# Redesigning a minibinder against an actinomycete serine/threonine protein kinase

The target was a serine/threonine protein kinase from Actinomycetes, possibly a single domain of it: MNFLKKALAVGCATAAALAVTPATGNAASSPIAACGGGSYHQIDSHKLGNVATVYLLYNGTTNCVVTWRTNPGNPIRLLAAIAKQKSSGSIGPYINDDDKYTTYAGPVKVDAPGTCIDWGGGVTLNGVWTVWYDGPSHCG

Starting minibinder: MSEVYNQAPSGPQQNFEYELVGIEEDDDTIVIEATATNKSDPSKKYYHILTFEDTDDDGFFDLTDLDREKLN

Structure prediction before any mutation:
């Protein structure tokens, strides 16, 4: 009993912290993979100038948004956002992923059976933080 | 004029034209109140309340809620 408790705790803490940070930042190779692969397929997209594309993907149940850079590189601010319409006609809460990324923002997801969504994304275009949304849309 | 406002009128609801009524700022929250006119049917007007929040304290404000009421 005495030997297990201290050695395991020390080893896991230091190694786990370093290994997790580099690997998680570069996992997905495509919008479909970022949404979890499987039965996800693109149902819409919108170009943010020539800098990024907002993708809307659907797997039969879940709507997923990623905003993917045309040219990955040094981290820049990107936004991926999704919300569903309430019965009141208001929209929210929005699920946002807004941070500096090398390749893409997202996934952000909502299940909206029989309800419309609002989906969108953002990127800096020509020095101006630029956001685009489409909604209410995809009402089904 | 907040940079958040410059994003909201042209962005969140592409089917509407916004006219600013007011901006209220709190620590990590910006609320924009605007009248919204349907681009396809200008007789349809709404009052929108858009809430933006800096939920991660990184200086990035994002739309978190859109409340609307019919004006006519």
């Amino acid at each position: 009993m005495n030997f297990l408790k201290k050695a395991l705790a020390v080893g896991c803490a230091t190694a786990a912290a370093l290994a997790v940070t580099p690997a998680t930042g570069n996992a997905a190779s495509s919008p479909i993979a970022a949404c979890g692969g499987g039965s996800y397929h693109q149902i819409d997209s919108h170009k943010l100038g020539n800098v990024a594309t907002v993708y809307l993907l659907y797997n039969g149940t879940t709507n997923c948004v990623v905003t993917w850079r045309t040219n990955p590189g040094n981290p820049i601010r990107l936004l991926a956002a999704i919300a569903k319409q309430k019965s009141s006609g208001s929209i929210g809460p929005y699920i946002n992923d807004d941070d500096k990324y090398t390749t893409y923002a997202g996934p952000v997801k909502v299940d909206a059976p029989g309800t419309c969504i609002d989906w969108g994304g953002g990127v800096t275009l020509n020095g101006v933080w630029t956001v685009w949304y489409d909604g209410p849309s995809h009402c089904g | 004029m907040s940079e958040v406002y410059n994003q909201a009128p042209s962005g969140p609801q592409q089917n509407f034209e916004y006219e600013l009524v007011g901006i209220e700022e709190d620590d990590d929250t910006i609320v924009i109140e605007a009248t919204a006119t349907n681009k396809s049917d200008p007789s349809k007007k709404y009052y929108h309340i858009l809430t933006f929040e800096d939920t991660d304290d990184d200086g990035f404000f994002d739309l978190t809620d859109l409340d609307r009421e019919k004006l006519n």

The structures and outcomes here were all computed, with no affinity measurements behind them.

## Round 1: F60R, D62N, D65Q

The binder's Phe60 lay against target Arg77, Asp98, Asp99 and Lys100. On its fourth strand, Asp62 sat near target Asp98, and Asp65 paired with target Lys86. Together, the replacements were predicted to stabilize the complex and were carried forward.

Arg60, although close to the target's positive Arg77, formed a salt bridge with target Asp99. Asn62 hydrogen-bonded to target Asp98, and Gln65 traded its salt bridge for a bond to the target's Ile91 backbone. Better matching of the two target aspartates probably helped, though no replacement was tested alone.

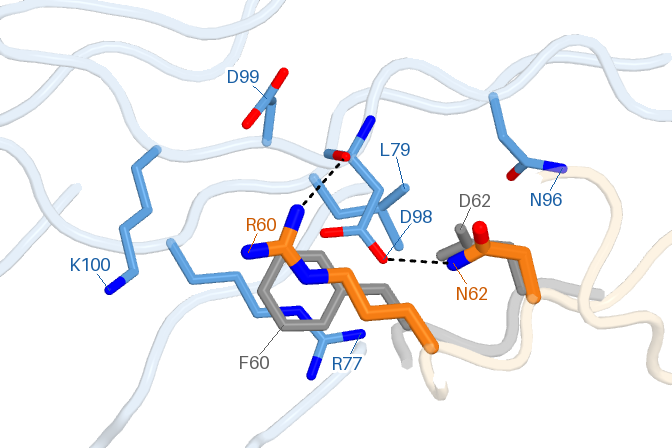
F60R and D62N near target Arg77, Asp98 and Asp99, with old side chains gray, new ones orange and target residues blue. The close-ups each come from a single predicted structure, whose polar contacts are dashed; a bond that most other predictions lack is treated as absent in the text.

## Round 2: Q14P, N62D

Binder loop residue Gln14 touched target Trp132 and hydrogen-bonded to Asp134, while binder Asn62 bonded to target Asp98. The variant was inferior by the score to the best design so far.

Both hydrogen bonds disappeared, and Asp62 again put negative charge beside target Asp98. Either the missing bonds or the repulsion could explain the decline.

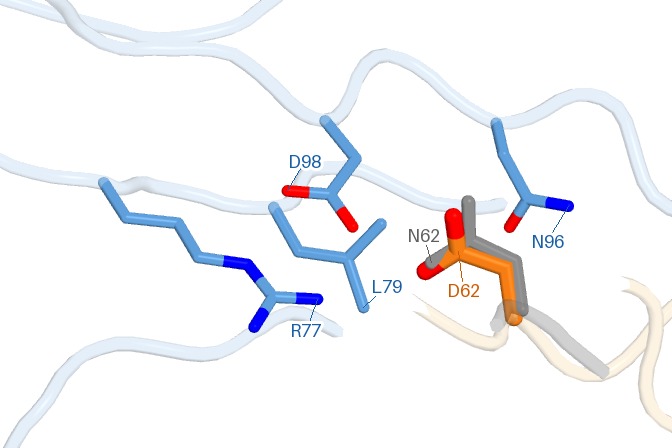
N62D beside target Asn96 and Asp98.

## Round 3: Q7F, N62M, T64Q, L66H

The binder's Gln7 touched target Trp129 and Val131, and its Asn62 bonded to target Asp98. Its Thr64 and Leu66 made backbone hydrogen bonds with target Tyr94 and Ile91. Predicted affinity was far lower.

The binder could not be placed reliably, leaving no contacts to interpret. Methionine cannot donate asparagine's side-chain hydrogen bond, but that was only one possible cause.

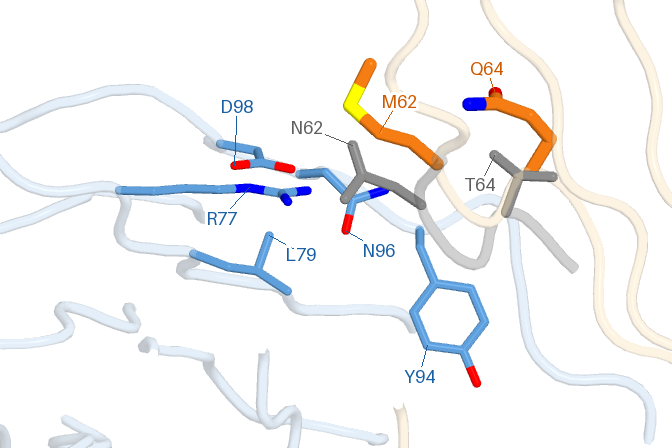
N62M and T64Q laid onto the earlier pose, near target Tyr94, Asn96 and Asp98.

## Round 4: G11Q, Q13P, Q65D

Binder Gly11, Gln13 and Gln65 hydrogen-bonded to the target backbone at Tyr133, Gly135 and Ile91, respectively. This set was predicted to destabilize the complex greatly.

No dependable binding arrangement emerged. Removing glycine and adding proline both restrict a backbone, so the loop may have lost a shape it needed.

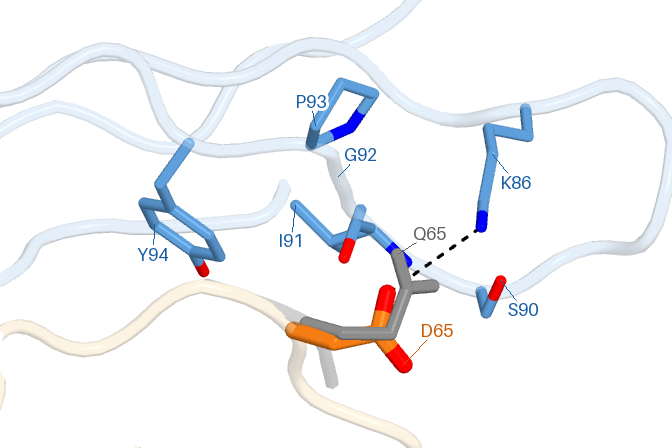
Q65D near target Lys86 and Ile91.

## Round 5: P12L, Q65D

The binder's Pro12 rested on target Tyr133, and its Gln65 bonded to the target's Ile91 backbone. The pair gave lower predicted affinity than the best design so far.

Leu12 made no lasting contact, and binder Asp67 lost its bond to target Ser90. These losses apparently outweighed new salt bridges from binder Asp65 and Arg68 to target Lys86 and Asp118.

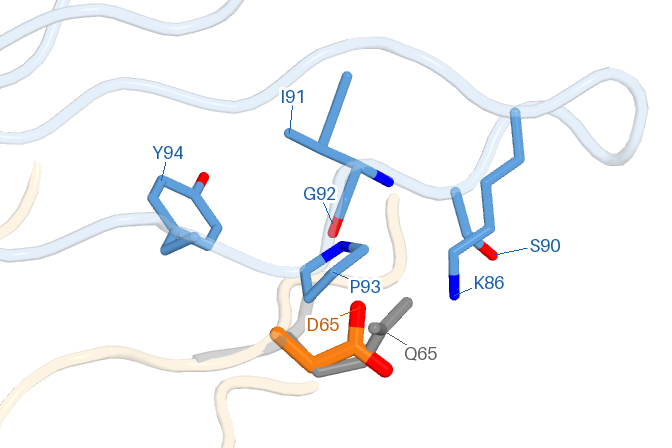
Q65D with target Lys86, Ser90 and Ile91.

## Round 6: Q7T, N62Y, Q65R

Binder Gln7 lay against target Trp129 and Val131, while binder Asn62 and Gln65 bonded to target Asp98 and Ile91. By the score, the result was far inferior.

The modelled placement was too uncertain to show why. Tyrosine may have been too bulky at position 62, or Arg65 may have been repelled by target Lys86.

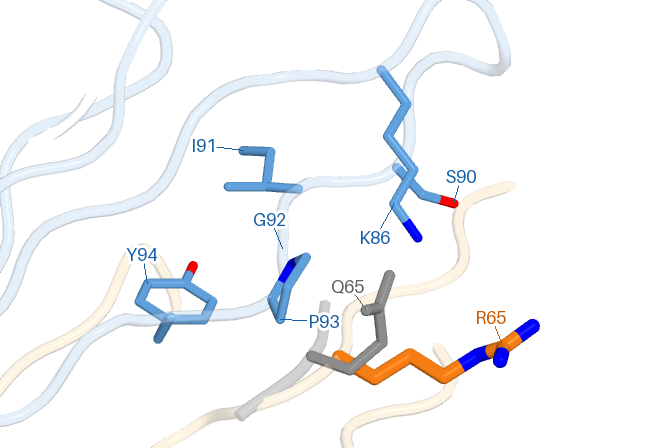
Q65R laid onto the earlier pose, near target Lys86 and Ile91.

## Round 7: E3M, P12M

Glu3, near the binder's amino terminus, formed a salt bridge with target Arg77 and touched Trp129. Binder Pro12 contacted target Tyr133. The replacements were predicted to destabilize the complex.

Met3 had no consistent partner, and Met12 only grazed target Tyr133 and Gly135. Losing the charge pair was a plausible cause, since neutral methionine cannot replace a carboxylate beside arginine.

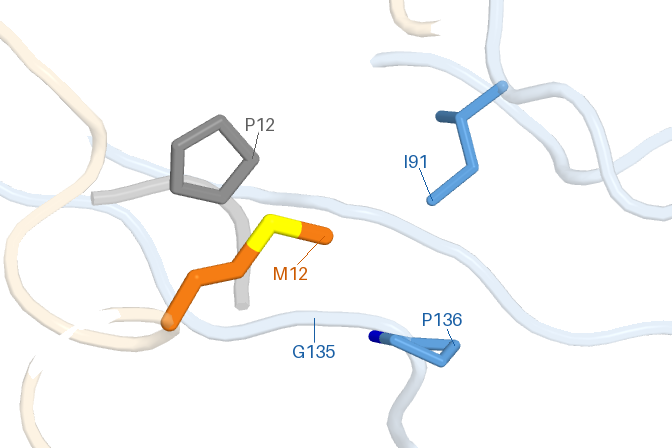
P12M near target Gly135 and Pro136, with the old binder laid onto the new pose.

## Round 8: Q14P, Q65D

The binder's Gln14 contacted target Trp132 and Asp134, and its Gln65 bonded to target Ile91. Predicted affinity came out far lower.

The binder shifted, and Pro14 no longer held the target, although the salt bridges seen in round 5 returned. Both variants containing Pro14 had lost ground, suggesting that this position needed hydrogen-bond donors, which proline lacks.

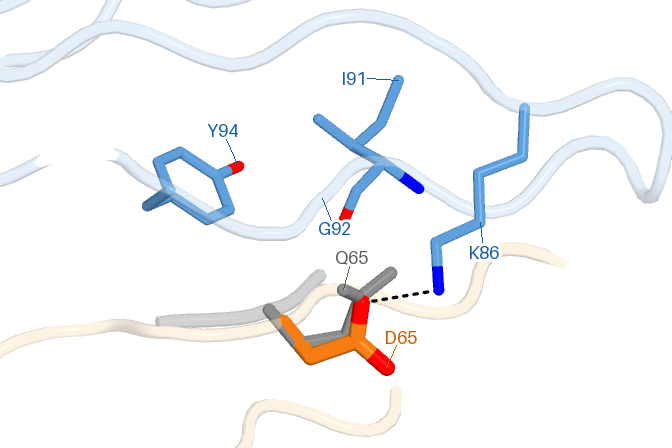
Q65D near target Lys86 and Tyr94, with the old binder laid onto the new pose.

## Round 9: E3N, N62G, R68K

Binder Glu3 paired with target Arg77, binder Asn62 bonded to target Asp98, and binder Arg68 brushed target Gln85, Gly89 and Ser90. This combination was far inferior by the score.

The prediction settled on no trustworthy pose. Removing both the charge at position 3 and the amide at position 62 may have weakened separate anchors at once.

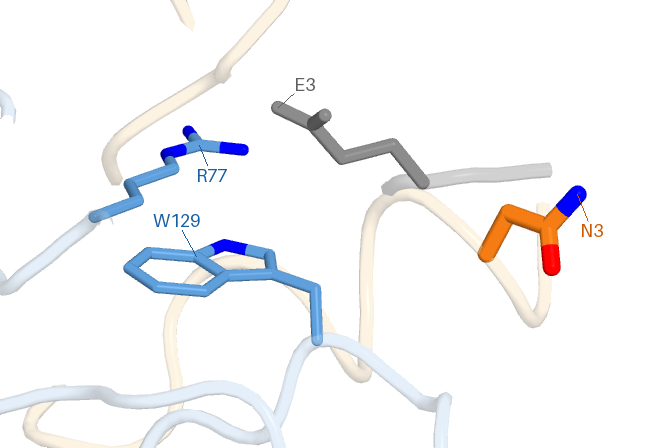
E3N laid onto the earlier pose, beside target Arg77 and Trp129.

## Round 10: P12M, N38R

The binder's Pro12 sat against target Tyr133, while Asn38, on its second strand, had no regular target contact. Predicted affinity was higher, making this the best design so far.

Met12 touched target Val131 and Tyr133 and formed a backbone hydrogen bond with the latter. Unlike proline, methionine has a backbone NH to donate, which may have helped. Arg38 made no persistent contact, but a contribution could not be excluded. P12M had also appeared in round 7, where losing Glu3 perhaps masked any benefit.

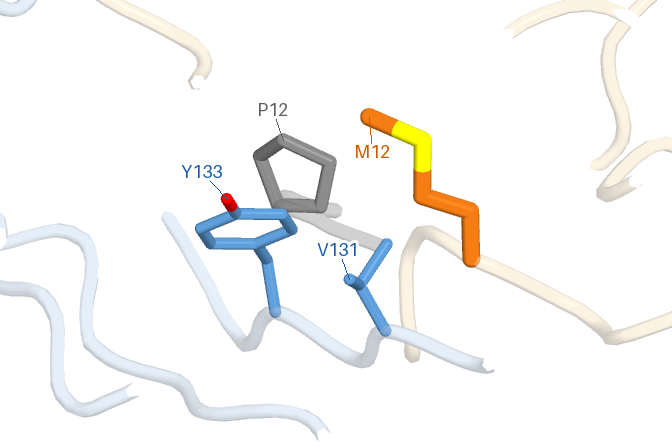
P12M beside target Val131 and Tyr133, with the old binder laid onto the new pose.

## Round 11: E3P, F61S

Binder Glu3 engaged target Arg77 and Trp129, and binder Phe61 lightly touched the same arginine. The changes were predicted to destabilize the complex severely.

No reliable pose was found. Loss of the Glu3 salt bridge was again a suspect, although Phe61 might also have supported the binder's own fold.

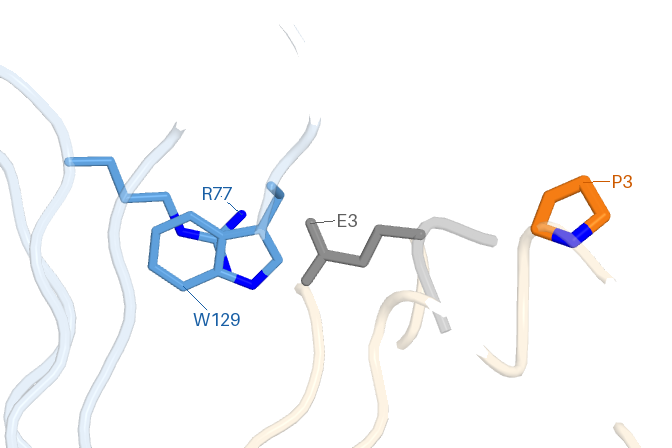
E3P laid onto the earlier pose, near target Arg77 and Trp129.

## Round 12: Q13F, V31I, L63I, Q65D

The binder's Gln13 bonded to target Asp118 and touched Tyr133, and its Leu63 lay against target Tyr94 and Tyr133. Binder Val31 had no stable target contact, and Gln65 now only skimmed the surface around target Lys86. The variant was superior by the score, and all four replacements were kept.

Phe13 rested on target Tyr133, Ile63 preserved leucine's contacts, and Ile31 stayed off the interface. Asp65 regained its salt bridge with target Lys86, while binder Gln7 and Gln14 gained bonds to target Val131 and Asp134. Aromatic packing and charge pairing may both have helped, but Q65D had also accompanied three losses and was not enough to ensure a gain.

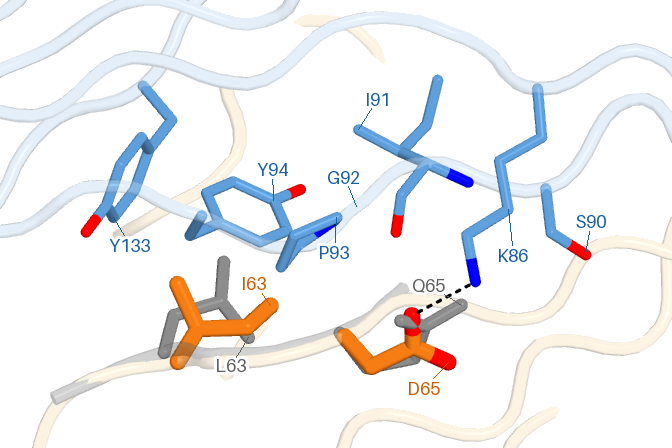
L63I and Q65D with target Lys86, Tyr94 and Tyr133.

## Round 13: G11Q, M12L, F16Y

Binder Gly11 grazed target Val131, binder Met12 shared a backbone bond with target Tyr133, and binder Phe16 lay on target Pro136. Against the new best design so far, predicted affinity was far lower.

Leu12 kept the backbone bond, but Tyr16 made only glancing contact, and binder Gln14 lost its bonds to target Tyr133 and Asp134. The loop may have been distorted, consistent with the earlier loss involving G11Q.

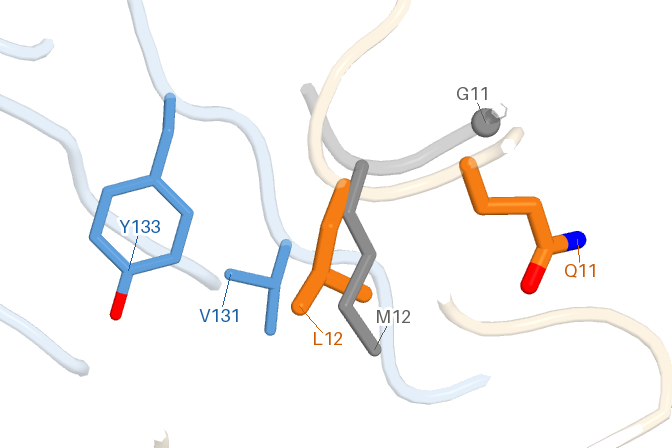
M12L and G11Q beside target Val131 and Tyr133.

## Round 14: E3Y, R60W, T64R, R68W

Binder Glu3, Arg60 and Arg68 formed salt bridges with target Arg77, Asp99 and Asp118, respectively. Binder Thr64 paired with the target's Tyr94 backbone. The design proved far inferior by the score.

The binder moved, and those salt bridges vanished. Tyr3 found no regular partner, Trp60 covered the patch once occupied by Phe60, and Trp68 met target Gly89, while Arg64 kept the backbone bond. Aromatic bulk apparently could not substitute for complementary charge.

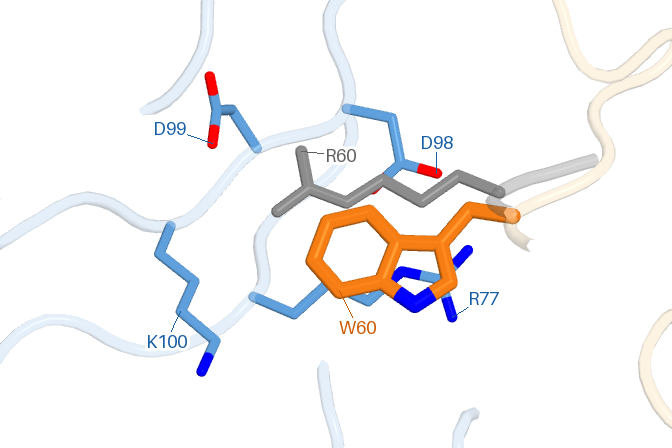
R60W near target Arg77, Asp98, Asp99 and Lys100, with the old binder laid onto the new pose.

## Round 15: F16D, R60Q

The binder's Phe16 contacted target Pro136, and its Arg60 engaged target Asp99 and the Asp98 backbone. These replacements were predicted to destabilize the complex substantially.

Asp16 lost touch with the target, and Gln60 retained only contact with target Arg77. The cost probably came from losing nonpolar packing, a charge pair, or both.

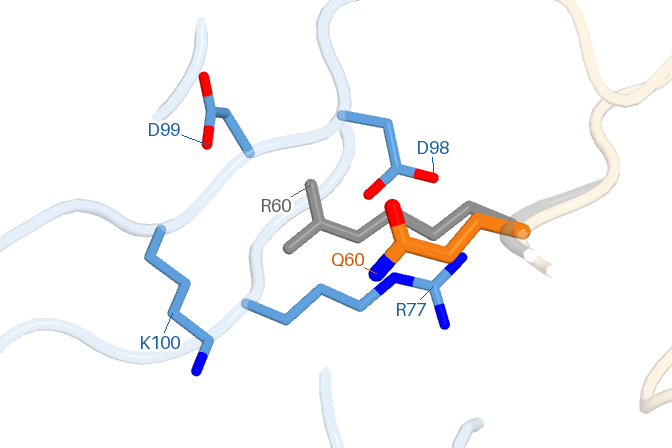
R60Q with target Arg77, Asp98 and Asp99.

## Round 16: E3K, N15L, I63M, D65E

Binder Glu3 and Asp65 paired with target Arg77 and Lys86. Binder Asn15 bonded to the target's Gly135 backbone, and binder Ile63 touched target Tyr94 and Tyr133. Predicted affinity was much lower.

The binding geometry remained unresolved. Lys3 would have placed a positive charge near target Arg77, a plausible penalty that could not be separated from the other changes.

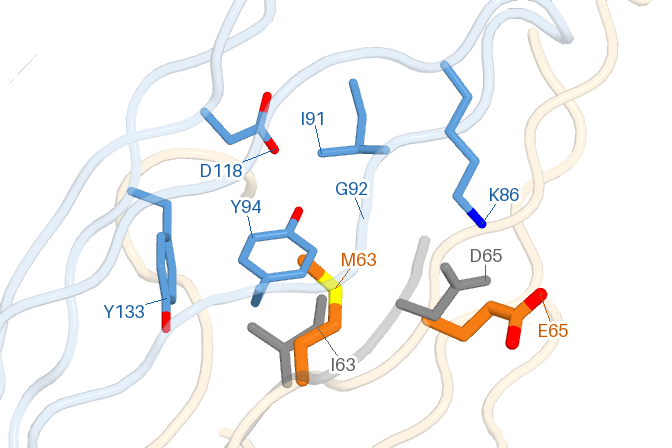
I63M and D65E laid onto the earlier pose, near target Lys86, Tyr94 and Tyr133.

## Round 17: Q14R, I63V, R68L

The binder's Gln14 contacted target Trp132, Tyr133 and Asp134, and its Ile63 met target Tyr94 and Tyr133. Its Arg68 paired with target Asp118 and also contacted Ser90, Ile91 and Pro136. By the score, this variant was far inferior.

Arg14 gained a salt bridge with target Asp134, and Val63 kept the same partners, but Leu68 touched only target Ile91. The contacts therefore pointed toward the loss of Arg68, without isolating it.

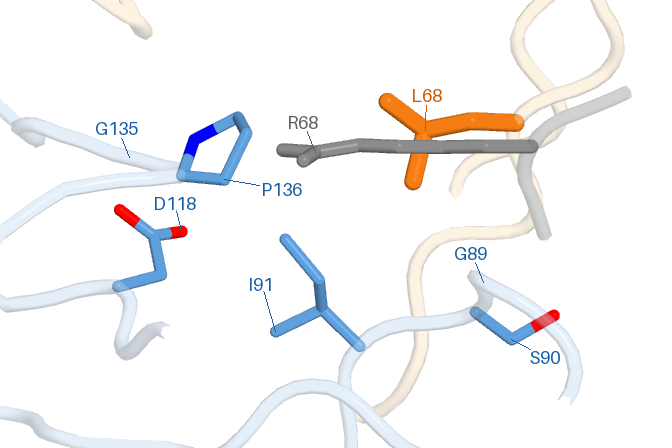
R68L near target Ile91, Asp118 and Pro136.

## Round 18: R60K, D65Y, D67S, R68K

Binder Arg60, Asp65 and Arg68 paired with target Asp99, Lys86 and Asp118, and binder Asp67 hydrogen-bonded to target Ser90. The set was predicted to destabilize the complex sharply.

There was no credible pose to inspect. Tyrosine removed the charge facing target Lys86, and the lysines may have lacked arginine's reach and hydrogen-bonding geometry.

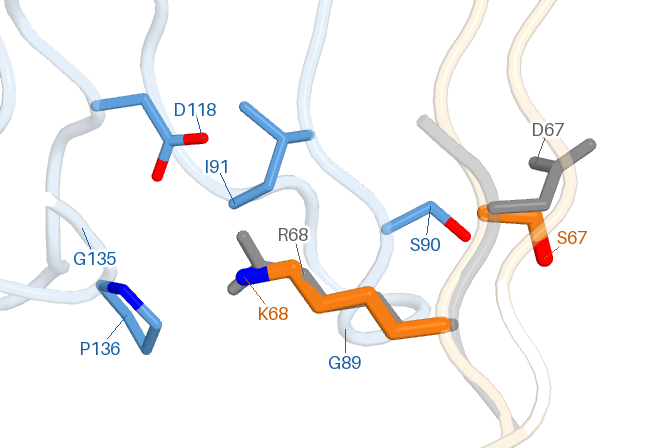
R68K and D67S laid onto the earlier pose, near target Ser90 and Asp118.

## Round 19: M12E, Q14L

Binder Met12 and Gln14 both made backbone bonds with target Tyr133, and Gln14 also contacted target Trp132 and Asp134. The resulting predicted affinity was far lower.

In a shifted pose, Glu12 lay against target Gly135 and Pro136, Leu14 had no lasting contact, and binder Phe13 left target Tyr133. The loop appeared to have slipped out of alignment with the target strand.

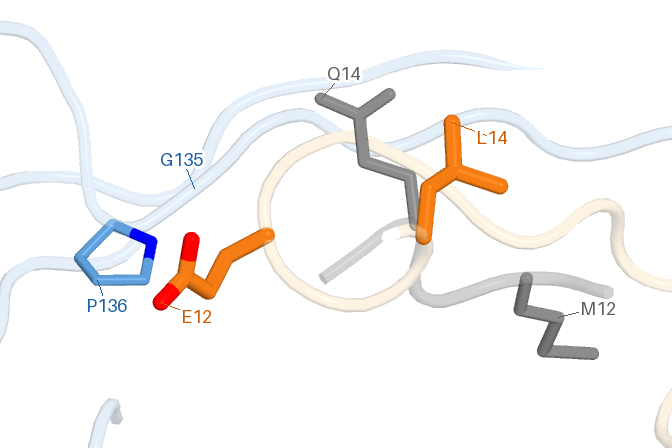
M12E and Q14L with target Gly135 and Pro136, with the old binder laid onto the new pose.

## What this target wants from a binder

The best design overall came from round 12: MSEVYNQAPSGMFQNFEYELVGIEEDDDTIIIEATATRKSDPSKKYYHILTFEDTDDDGRFNITDLDREKLN

It carried P12M, Q13F, V31I, N38R, F60R, D62N and L63I, with position 65 back at aspartate. Its interface was modelled confidently, and its predicted affinity was far higher than the starting design's.

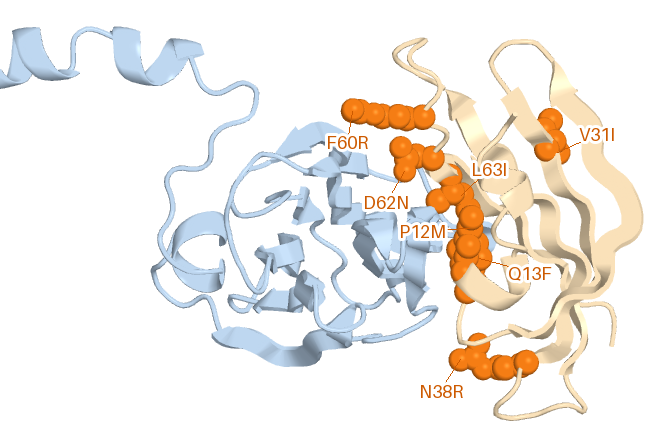
The final complex, with the target pale blue, the binder pale orange and side chains that differ from the start as orange spheres.

The predictions favored two stretches of backbone hydrogen bonding: binder residues 63 to 68 along target Ser90 to Asn96, and binder residues 12 to 15 along target Tyr133 to Gly135. Nonpolar side chains supported them, with binder Phe13 and Ile63 against target Tyr133, binder Ile63 and Leu66 against target Tyr94, and binder Phe16 against target Pro136.

Around these, they favored matched charges: acidic binder residues at 3 and 65 for target Arg77 and Lys86, and arginines at 60 and 68 for target Asp99 and Asp118. Neutral amides at binder positions 14 and 62 suited target Asp134 and Asp98.

Every variant that replaced binder Glu3, Gly11, Gln14, Arg60, Asn62 or Arg68 fared worse, although always alongside other changes. The predictions thus argued against putting an acid beside target Asp98, exchanging salt bridges for hydrophobic bulk, or restricting the binder's loop at positions 11 to 14 by removing glycine or adding proline.